Researcher: The target is V-type ATP synthase subunit F from Persephonella: MRIVVFGNEDETAGFSLAGVDTVEVDQKSFVQKFQEIYEREDVGIIVITDRFFDLFQKNFYEKMRKKAVPAVIFIPSFDGIHMKKSLKEFVADVIGIKI

The starting minibinder is: SELMRLIAEKEYYNNLLGPEGMRELLEAHQKEIDEVKEEEPSKGKQKEKIEAVKERYKKRLVGRIEGLASTNARLIKVLEELN

This is the structural model for those sequences.
Amino acid sequence: MRIVVFGNEDETAGFSLAGVDTVEVDQKSFVQKFQEIYEREDVGIIVITDRFFDLFQKNFYEKMRKKAVPAVIFIPSFDGIHMKKSLKEFVADVIGIKI
Amino acid sequence: SELMRLIAEKEYYNNLLGPEGMRELLEAHQKEIDEVKEEEPSKGKQKEKIEAVKERYKKRLVGRIEGLASTNARLIKVLEELN
Repeated sequence: MRIVVFGNEDETAGFSLAGVDTVEVDQKSFVQKFQEIYEREDVGIIVITDRFFDLFQKNFYEKMRKKAVPAVIFIPSFDGIHMKKSLKEFVADVIGIKI
Repeated sequence: SELMRLIAEKEYYNNLLGPEGMRELLEAHQKEIDEVKEEEPSKGKQKEKIEAVKERYKKRLVGRIEGLASTNARLIKVLEELN
């Protein structure tokens, strides 16, 4: 089962060096390139740097939200955290803490 | 609580897979590569040792990714149970 990492050039470099499959994307290419990968049956985990969180939510979340595989996880972008509102707010709402 | 522990665990993995955690891992990896190049004069043996270092680096990185994925799945499950 494969891991695929989506991020910009700086964010994918370390994963690529390790021999982990990467797809280098930017805001203009993310949707097209992600669409090529997300239905592959041999992919078990997709890692996305959180600068692409909004594009994922808009274009793929409803298509993928009930699937157990692939697991889609977000990691910090190198220029900061871009998705903290959706996940952290969701958790905070559940436990009654404002972030 | 289990929810708060999972949130902390997710933040731990986010740090390991963020810029600082990745930089530290890459620097350790490069240091091991440099040591092999300095200490092993045989081209054949050097190549074998470098491949072993790369395999360890890959295993460590994959472990971080799988850890985050497992933590995230557990967190989603706990949040669903609270609803």

Modeller: Every structure and binding effect here is a computed prediction, not a measurement.

Researcher: The first candidate changes the binder with Leu17Pro, Leu75Val and Leu79Asn. Leu17 rests on target Phe15 and Ile75, Leu79 on target Phe90, Val91 and Val94, and binder Leu75 has no lasting contact. What happens?

Modeller: The predicted effect is negative, so the starting design remains the reference, our best so far. The binder shifts, with Pro17 only grazing target Pro76 and Asn79 only grazing target Val91. Losing leucines from hydrophobic patches is the likely cost.

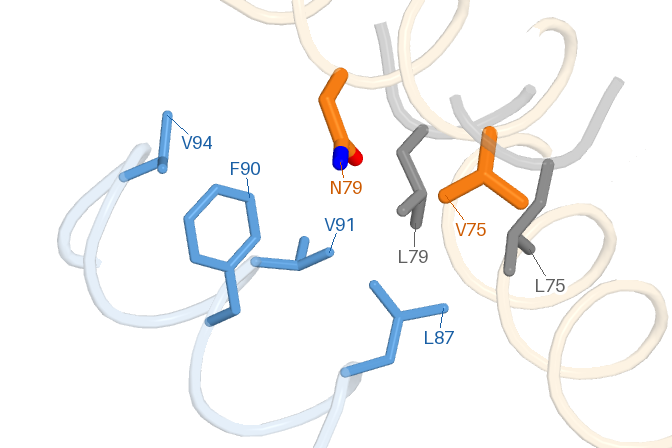
Leu79Asn and Leu75Val near target Phe90, Val91 and Val94, with old side chains gray, new ones orange and target residues blue. Dashes in these pictures mark polar contacts in a single prediction; the discussion ignores those that don't recur across predictions.

Researcher: What about Glu11His, Tyr57Trp and Leu61Trp? Only Leu61, in helix 3, has steady contacts, with target Phe15 and Val20.

Modeller: They are predicted to be very harmful. No reliable binding mode emerges. Tryptophan may be too bulky at 61, but the other changes could contribute.

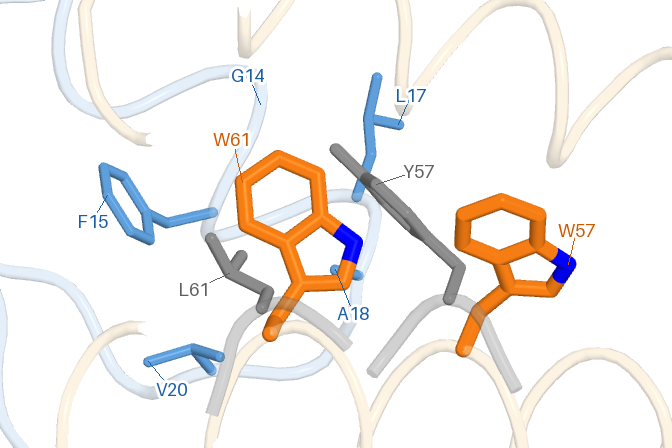
Leu61Trp and Tyr57Trp near target Phe15, Ala18 and Val20.

Researcher: Take Lys58Met, Leu68Val and Leu82Glu, all in helix 3. Lys58 lies against target Ala18 and Gly19, Leu68 meets target Ile73, and Leu82 brushes target Val94.

Modeller: The predicted effect is strongly negative, and the binder's placement becomes uncertain. Valine is shorter and less suited to helices than leucine, which might loosen the fit against the target's strand.

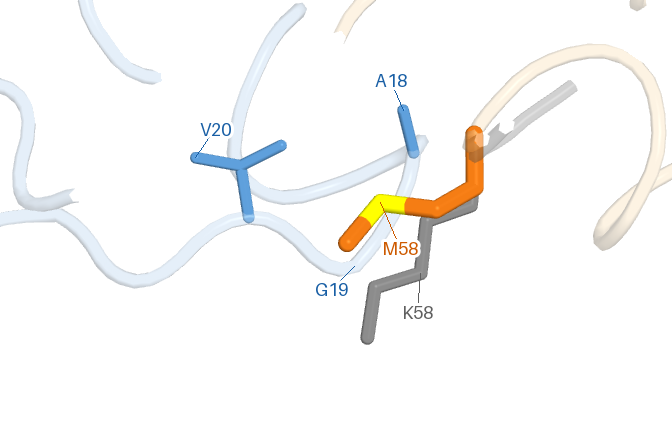
Lys58Met beside target Ala18, Gly19 and Val20.

Researcher: And Gly18Leu, Tyr57Ile and Leu61Asn? The loop residue Gly18 skims target Pro76, Tyr57 has no steady partner, and Leu61 covers target Phe15 and Val20.

Modeller: That combination is predicted to be very harmful, leaving no trustworthy complex. Asparagine puts a polar group at a greasy site, and the binder's loop may need glycine's flexibility.

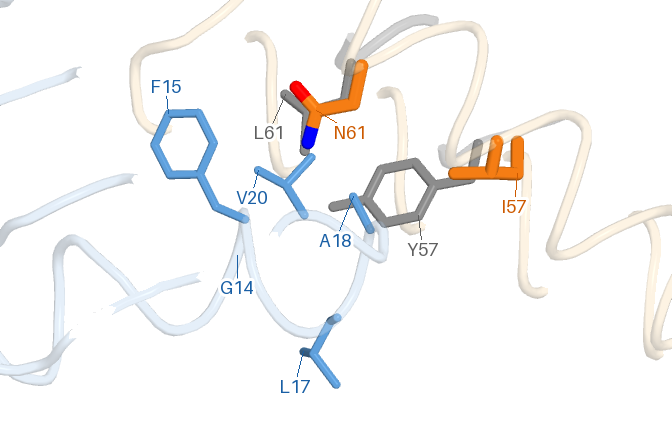
Leu61Asn and Tyr57Ile near target Phe15, Ala18 and Val20.

Researcher: Next are Glu24Ser, Leu25Phe and His29Leu in helix 2. None of the old residues steadily touches the target.

Modeller: The predicted effect is positive, and this candidate becomes the reference. Phe25 just reaches target Ala18, while Ser24 and Leu29 make no lasting contact. Some packing is even lost, including binder Ile7 on target Val91 and Lys10 on target Leu87. The contacts don't explain the gain.

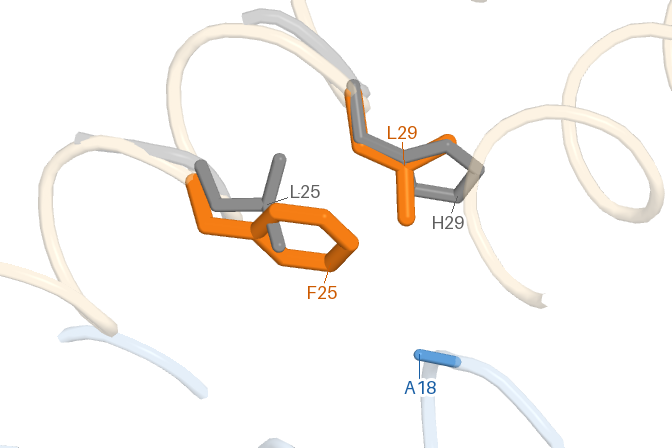
Leu25Phe and His29Leu near target Ala18, with the designs superimposed.

Researcher: How do Lys58Gln, Val62Thr and Leu68Tyr fare? They replace residues touching target Gly19, Ile3 and Ile73, respectively.

Modeller: They are predicted to be harmless but no real help, so the reference stays. Gln58 hydrogen-bonds to the backbone of target Gly19, and Thr62 still meets target Ile3. Tyr68 covers target Ile73 and Ile75 and hydrogen-bonds to the backbone of target Phe74, while binder Ala69 loses target Ile73. Gains and losses may cancel.

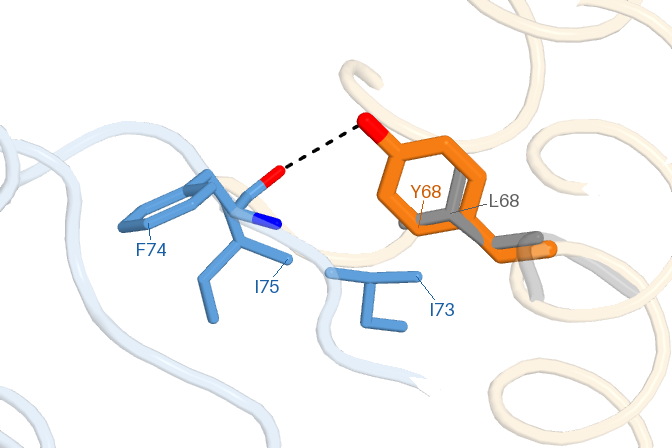
Leu68Tyr beside target Ile73, Phe74 and Ile75.

Researcher: Consider Leu68Phe, Ala69Pro and Asn72Leu. All three original residues contact target Ile73, and Ala69 also meets target Ile45.

Modeller: Here the predicted effect is strongly negative, with no dependable arrangement of the two proteins. Proline is the main suspect, since it breaks backbone hydrogen bonding within a helix and could distort this binding face.

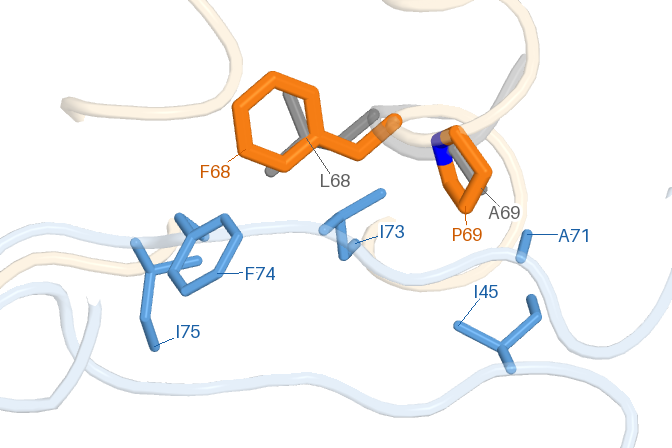
Ala69Pro and Leu68Phe near target Ile45, Ile73 and Ile75, with the designs superimposed.

Researcher: What of Asn14Leu, Pro41Glu and Gly44Glu? Asn14, in helix 1, sits against target Pro76. Pro41, in a loop, and Gly44, in helix 3, have no steady target contact.

Modeller: These are predicted to be helpful, and they carry forward into a new reference. Leu14 reaches both Ile75 and Pro76 of the target. Binder Ile7 and Lys10 regain their contacts and Leu82 meets target Ile95, though Met22 loses target Gly14. Leucine plausibly suits this nonpolar patch better than asparagine. Neither glutamate engages the target, but Glu44 might steady its helix, so the credit stays with the set.

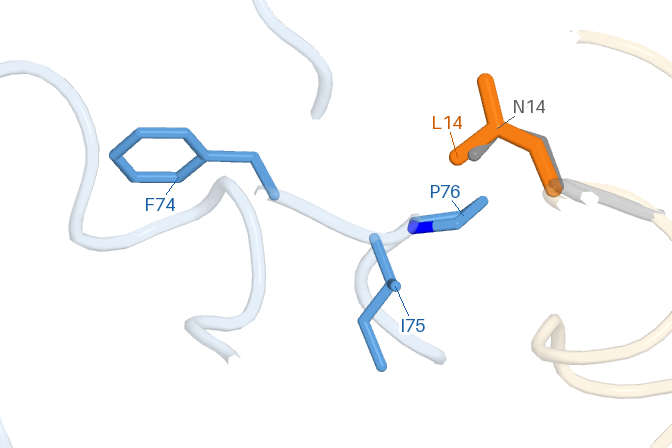
Asn14Leu beside target Phe74, Ile75 and Pro76, with the designs superimposed.

Researcher: Now Leu61Asn, Leu68Glu and Leu79Pro. These leucines cover target Phe15 and Val20, target Ile73, and target Val91, in that order.

Modeller: The predicted effect is severely negative, and no convincing complex forms. Hydrophobic contacts along helix 3 probably suffer from receiving an amide, a charge and a helix breaker all at once.

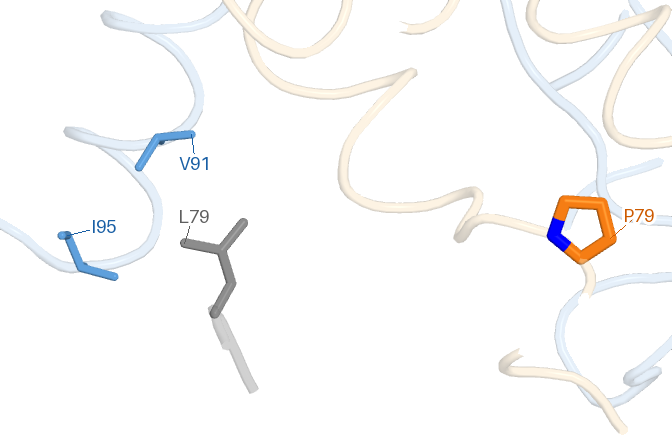
Leu79Pro near target Val91 and Ile95, with the designs superimposed.

Researcher: Suppose we take Met22Asp, Lys58His and Asn72Gly. Met22 lies on target Phe15 and Phe78, Lys58 now hydrogen-bonds to the backbone of target Gly19, and Asn72 meets target Ile73.

Modeller: They are predicted to be very harmful. Asp22 keeps target Phe78 but loses Phe15, and Gly72 loses its contact. His58 bonds to the backbone of target Ala18 instead and touches Val20. That bond seemingly cannot offset the lost packing and a charge beside an aromatic ring.

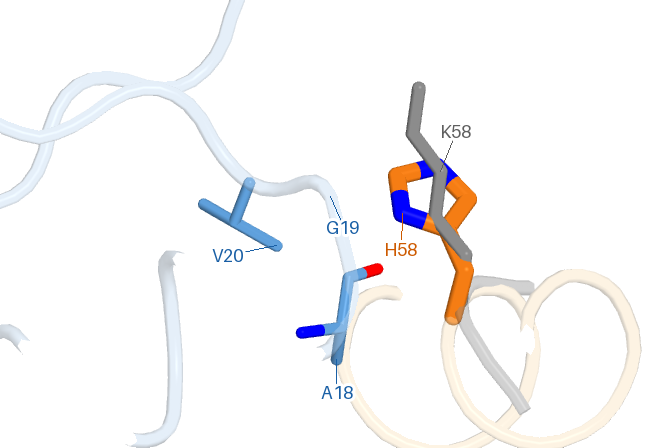
Lys58His beside target Ala18, Gly19 and Val20.

Researcher: What about Leu17Arg, Leu26Met and Leu68Ile? Leu17 spans target Phe15 and Ile75, Leu26 touches target Gly14, and Leu68 rests on target Ile73.

Modeller: A large negative effect is predicted. Met26 adds target Phe15 and Ile68 keeps target Ile73, but Arg17 has no steady partner. Binder Leu14 also loses target Pro76, and Leu61 loses target Val20. Arginine's charge probably fits poorly at this hydrophobic site.

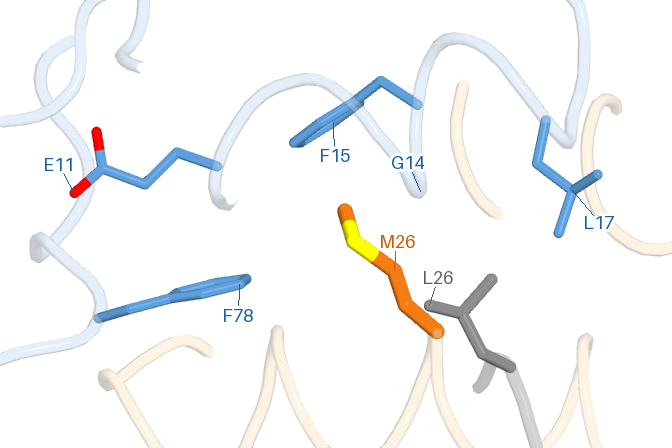
Leu26Met near target Gly14, Phe15 and Phe78.

Researcher: And Lys10Thr, Leu17Tyr and Leu68Val? Lys10 leans on target Leu87, while the leucines again hold target Phe15 and Ile75, and target Ile73.

Modeller: This set is predicted to be very harmful too. Thr10 and Val68 keep their partners, but Tyr17 retains only target Ile75. Binder Leu14 and Leu61 again lose target Pro76 and Val20. A larger, more polar group at 17 may disturb its neighbours, though valine at 68 is also suspect.

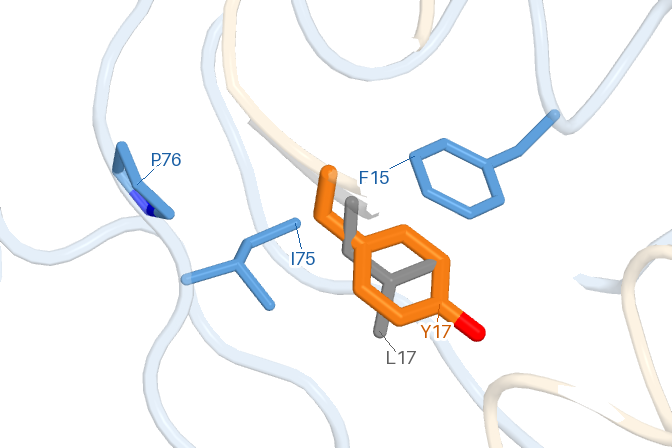
Leu17Tyr near target Phe15, Ile75 and Pro76.

Researcher: Take Leu17Arg, Met22Arg and Ala69Tyr. Leu17 and Met22 share target Phe15, and also touch target Ile75 and Phe78, respectively. Ala69 sits against target Ile45 and Ile73.

Modeller: The predicted effect is strongly negative, and the binder finds no reliable placement. The arginines would bring like charges into one hydrophobic cluster, and tyrosine may not fit where alanine does.

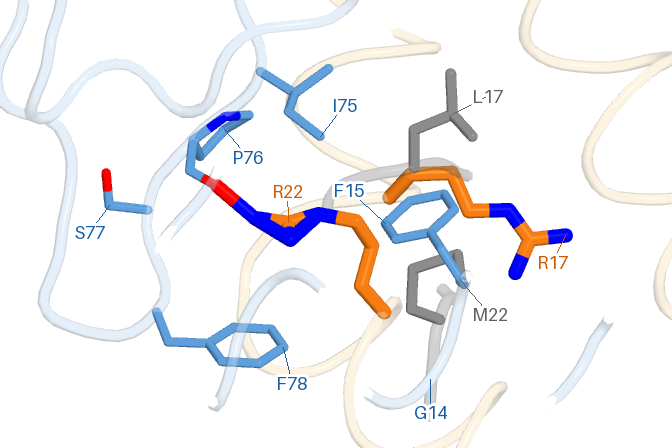
Met22Arg and Leu17Arg near target Phe15, Ile75 and Phe78.

Researcher: How about Leu17Phe, Leu61Tyr and Leu79Met? The old side chains meet target Phe15 and Ile75, target Phe15 and Val20, and target Val91.

Modeller: They are predicted to be harmful. Phe17 keeps its partners, Tyr61 adds target Gly14 and Ala18, and Met79 adds target Val94. However, binder Leu14 loses target Ile75 and Pro76, and Lys58 loses its hydrogen bond. The larger rings may gain contacts by displacing useful ones nearby.

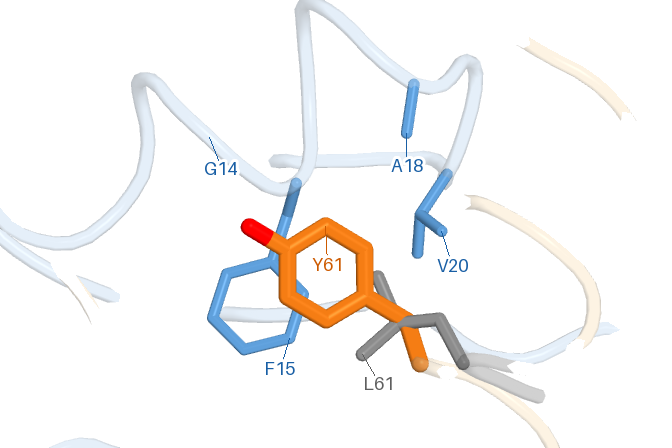
Leu61Tyr beside target Gly14, Phe15, Ala18 and Val20.

Researcher: Consider Leu3Arg, Lys10Tyr and Lys58Ile. In helix 1, Leu3 touches target Val91 and Lys10 target Leu87. Lys58 bonds to the backbone of target Gly19.

Modeller: The predicted effect is heavily negative, with no credible binding mode. Isoleucine's side chain cannot make that hydrogen bond, and arginine may be unwelcome against the target's hydrophobic helix.

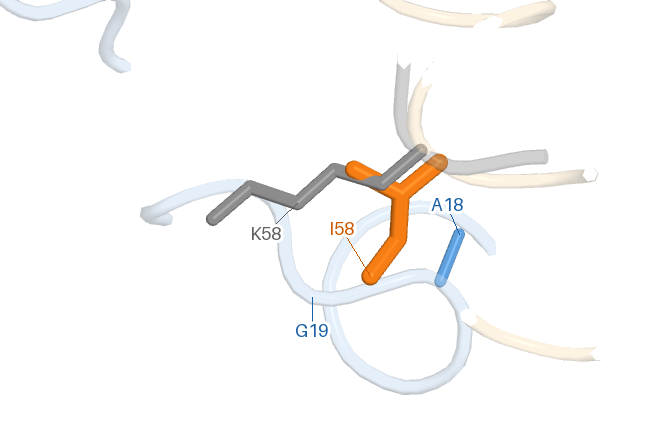
Lys58Ile beside target Ala18 and Gly19.

Researcher: What about Glu11Leu, Leu17Ile and Lys54Trp? Glu11 brushes target Leu87 and Lys88, Leu17 lies on target Phe15 and Ile75, and Lys54 grazes target Ala18.

Modeller: These are predicted to be very harmful, and the complex becomes uncertain. Isoleucine's branching may spoil the fit at 17, or tryptophan may crowd the interface edge. The candidate cannot separate these explanations.

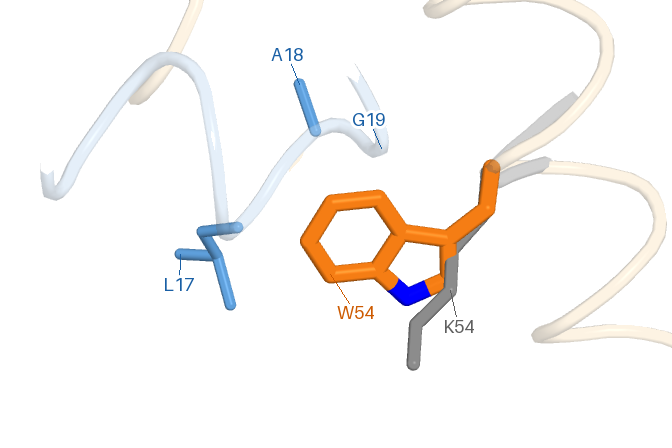
Lys54Trp near target Leu17, Ala18 and Gly19, with the designs superimposed.

Researcher: Which design comes out best overall?

Modeller: The reference carrying Asn14Leu, Glu24Ser, Leu25Phe, His29Leu, Pro41Glu and Gly44Glu. Its predicted binding is far better than the starting design's, and its interface is modelled with confidence. Its sequence is: SELMRLIAEKEYYLNLLGPEGMRSFLEALQKEIDEVKEEEESKEKQKEKIEAVKERYKKRLVGRIEGLASTNARLIKVLEELN

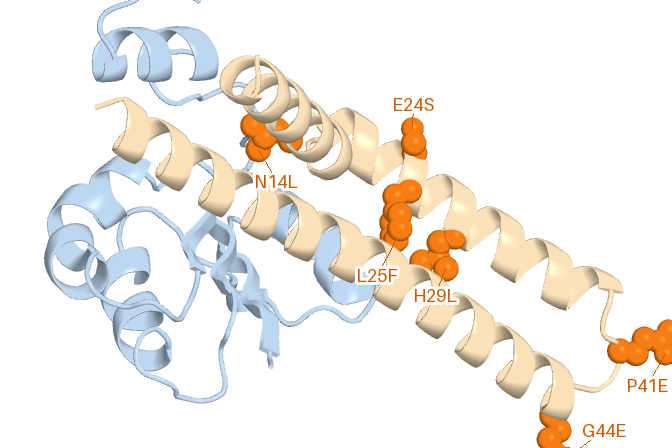
The whole final complex, with the target pale blue, the binder pale orange and side chains that differ from the start as orange spheres.

Researcher: So what does this target want from a binder?

Modeller: The predictions favor a mostly hydrophobic face of moderately sized side chains. Binder Leu17, Met22, Leu61 and Ile65 surround target Phe15, while Leu14 covers target Ile75 and Pro76, and Pro19 meets target Phe78. Binder Val62, Ile65, Leu68, a small Ala69 and Asn72 line the target's strands at Ile3, Ile45 and Ile73. Binder Leu3, Ile7, Lys10, Leu79 and Leu82 hold the target's helix from Leu87 to Ile95.

At binder position 58, they favor a long hydrogen-bond donor, lysine or glutamine, that can reach the backbone of target Gly19. Tyrosine at 68 and threonine at 62 appear tolerable alongside that glutamine.

They disfavor prolines within the contacting helices, new charges on the hydrophobic patches, and replacing Leu17 or Leu61, even with rings that touch more of the target. Because the changes always come in groups, each of these preferences is an inference.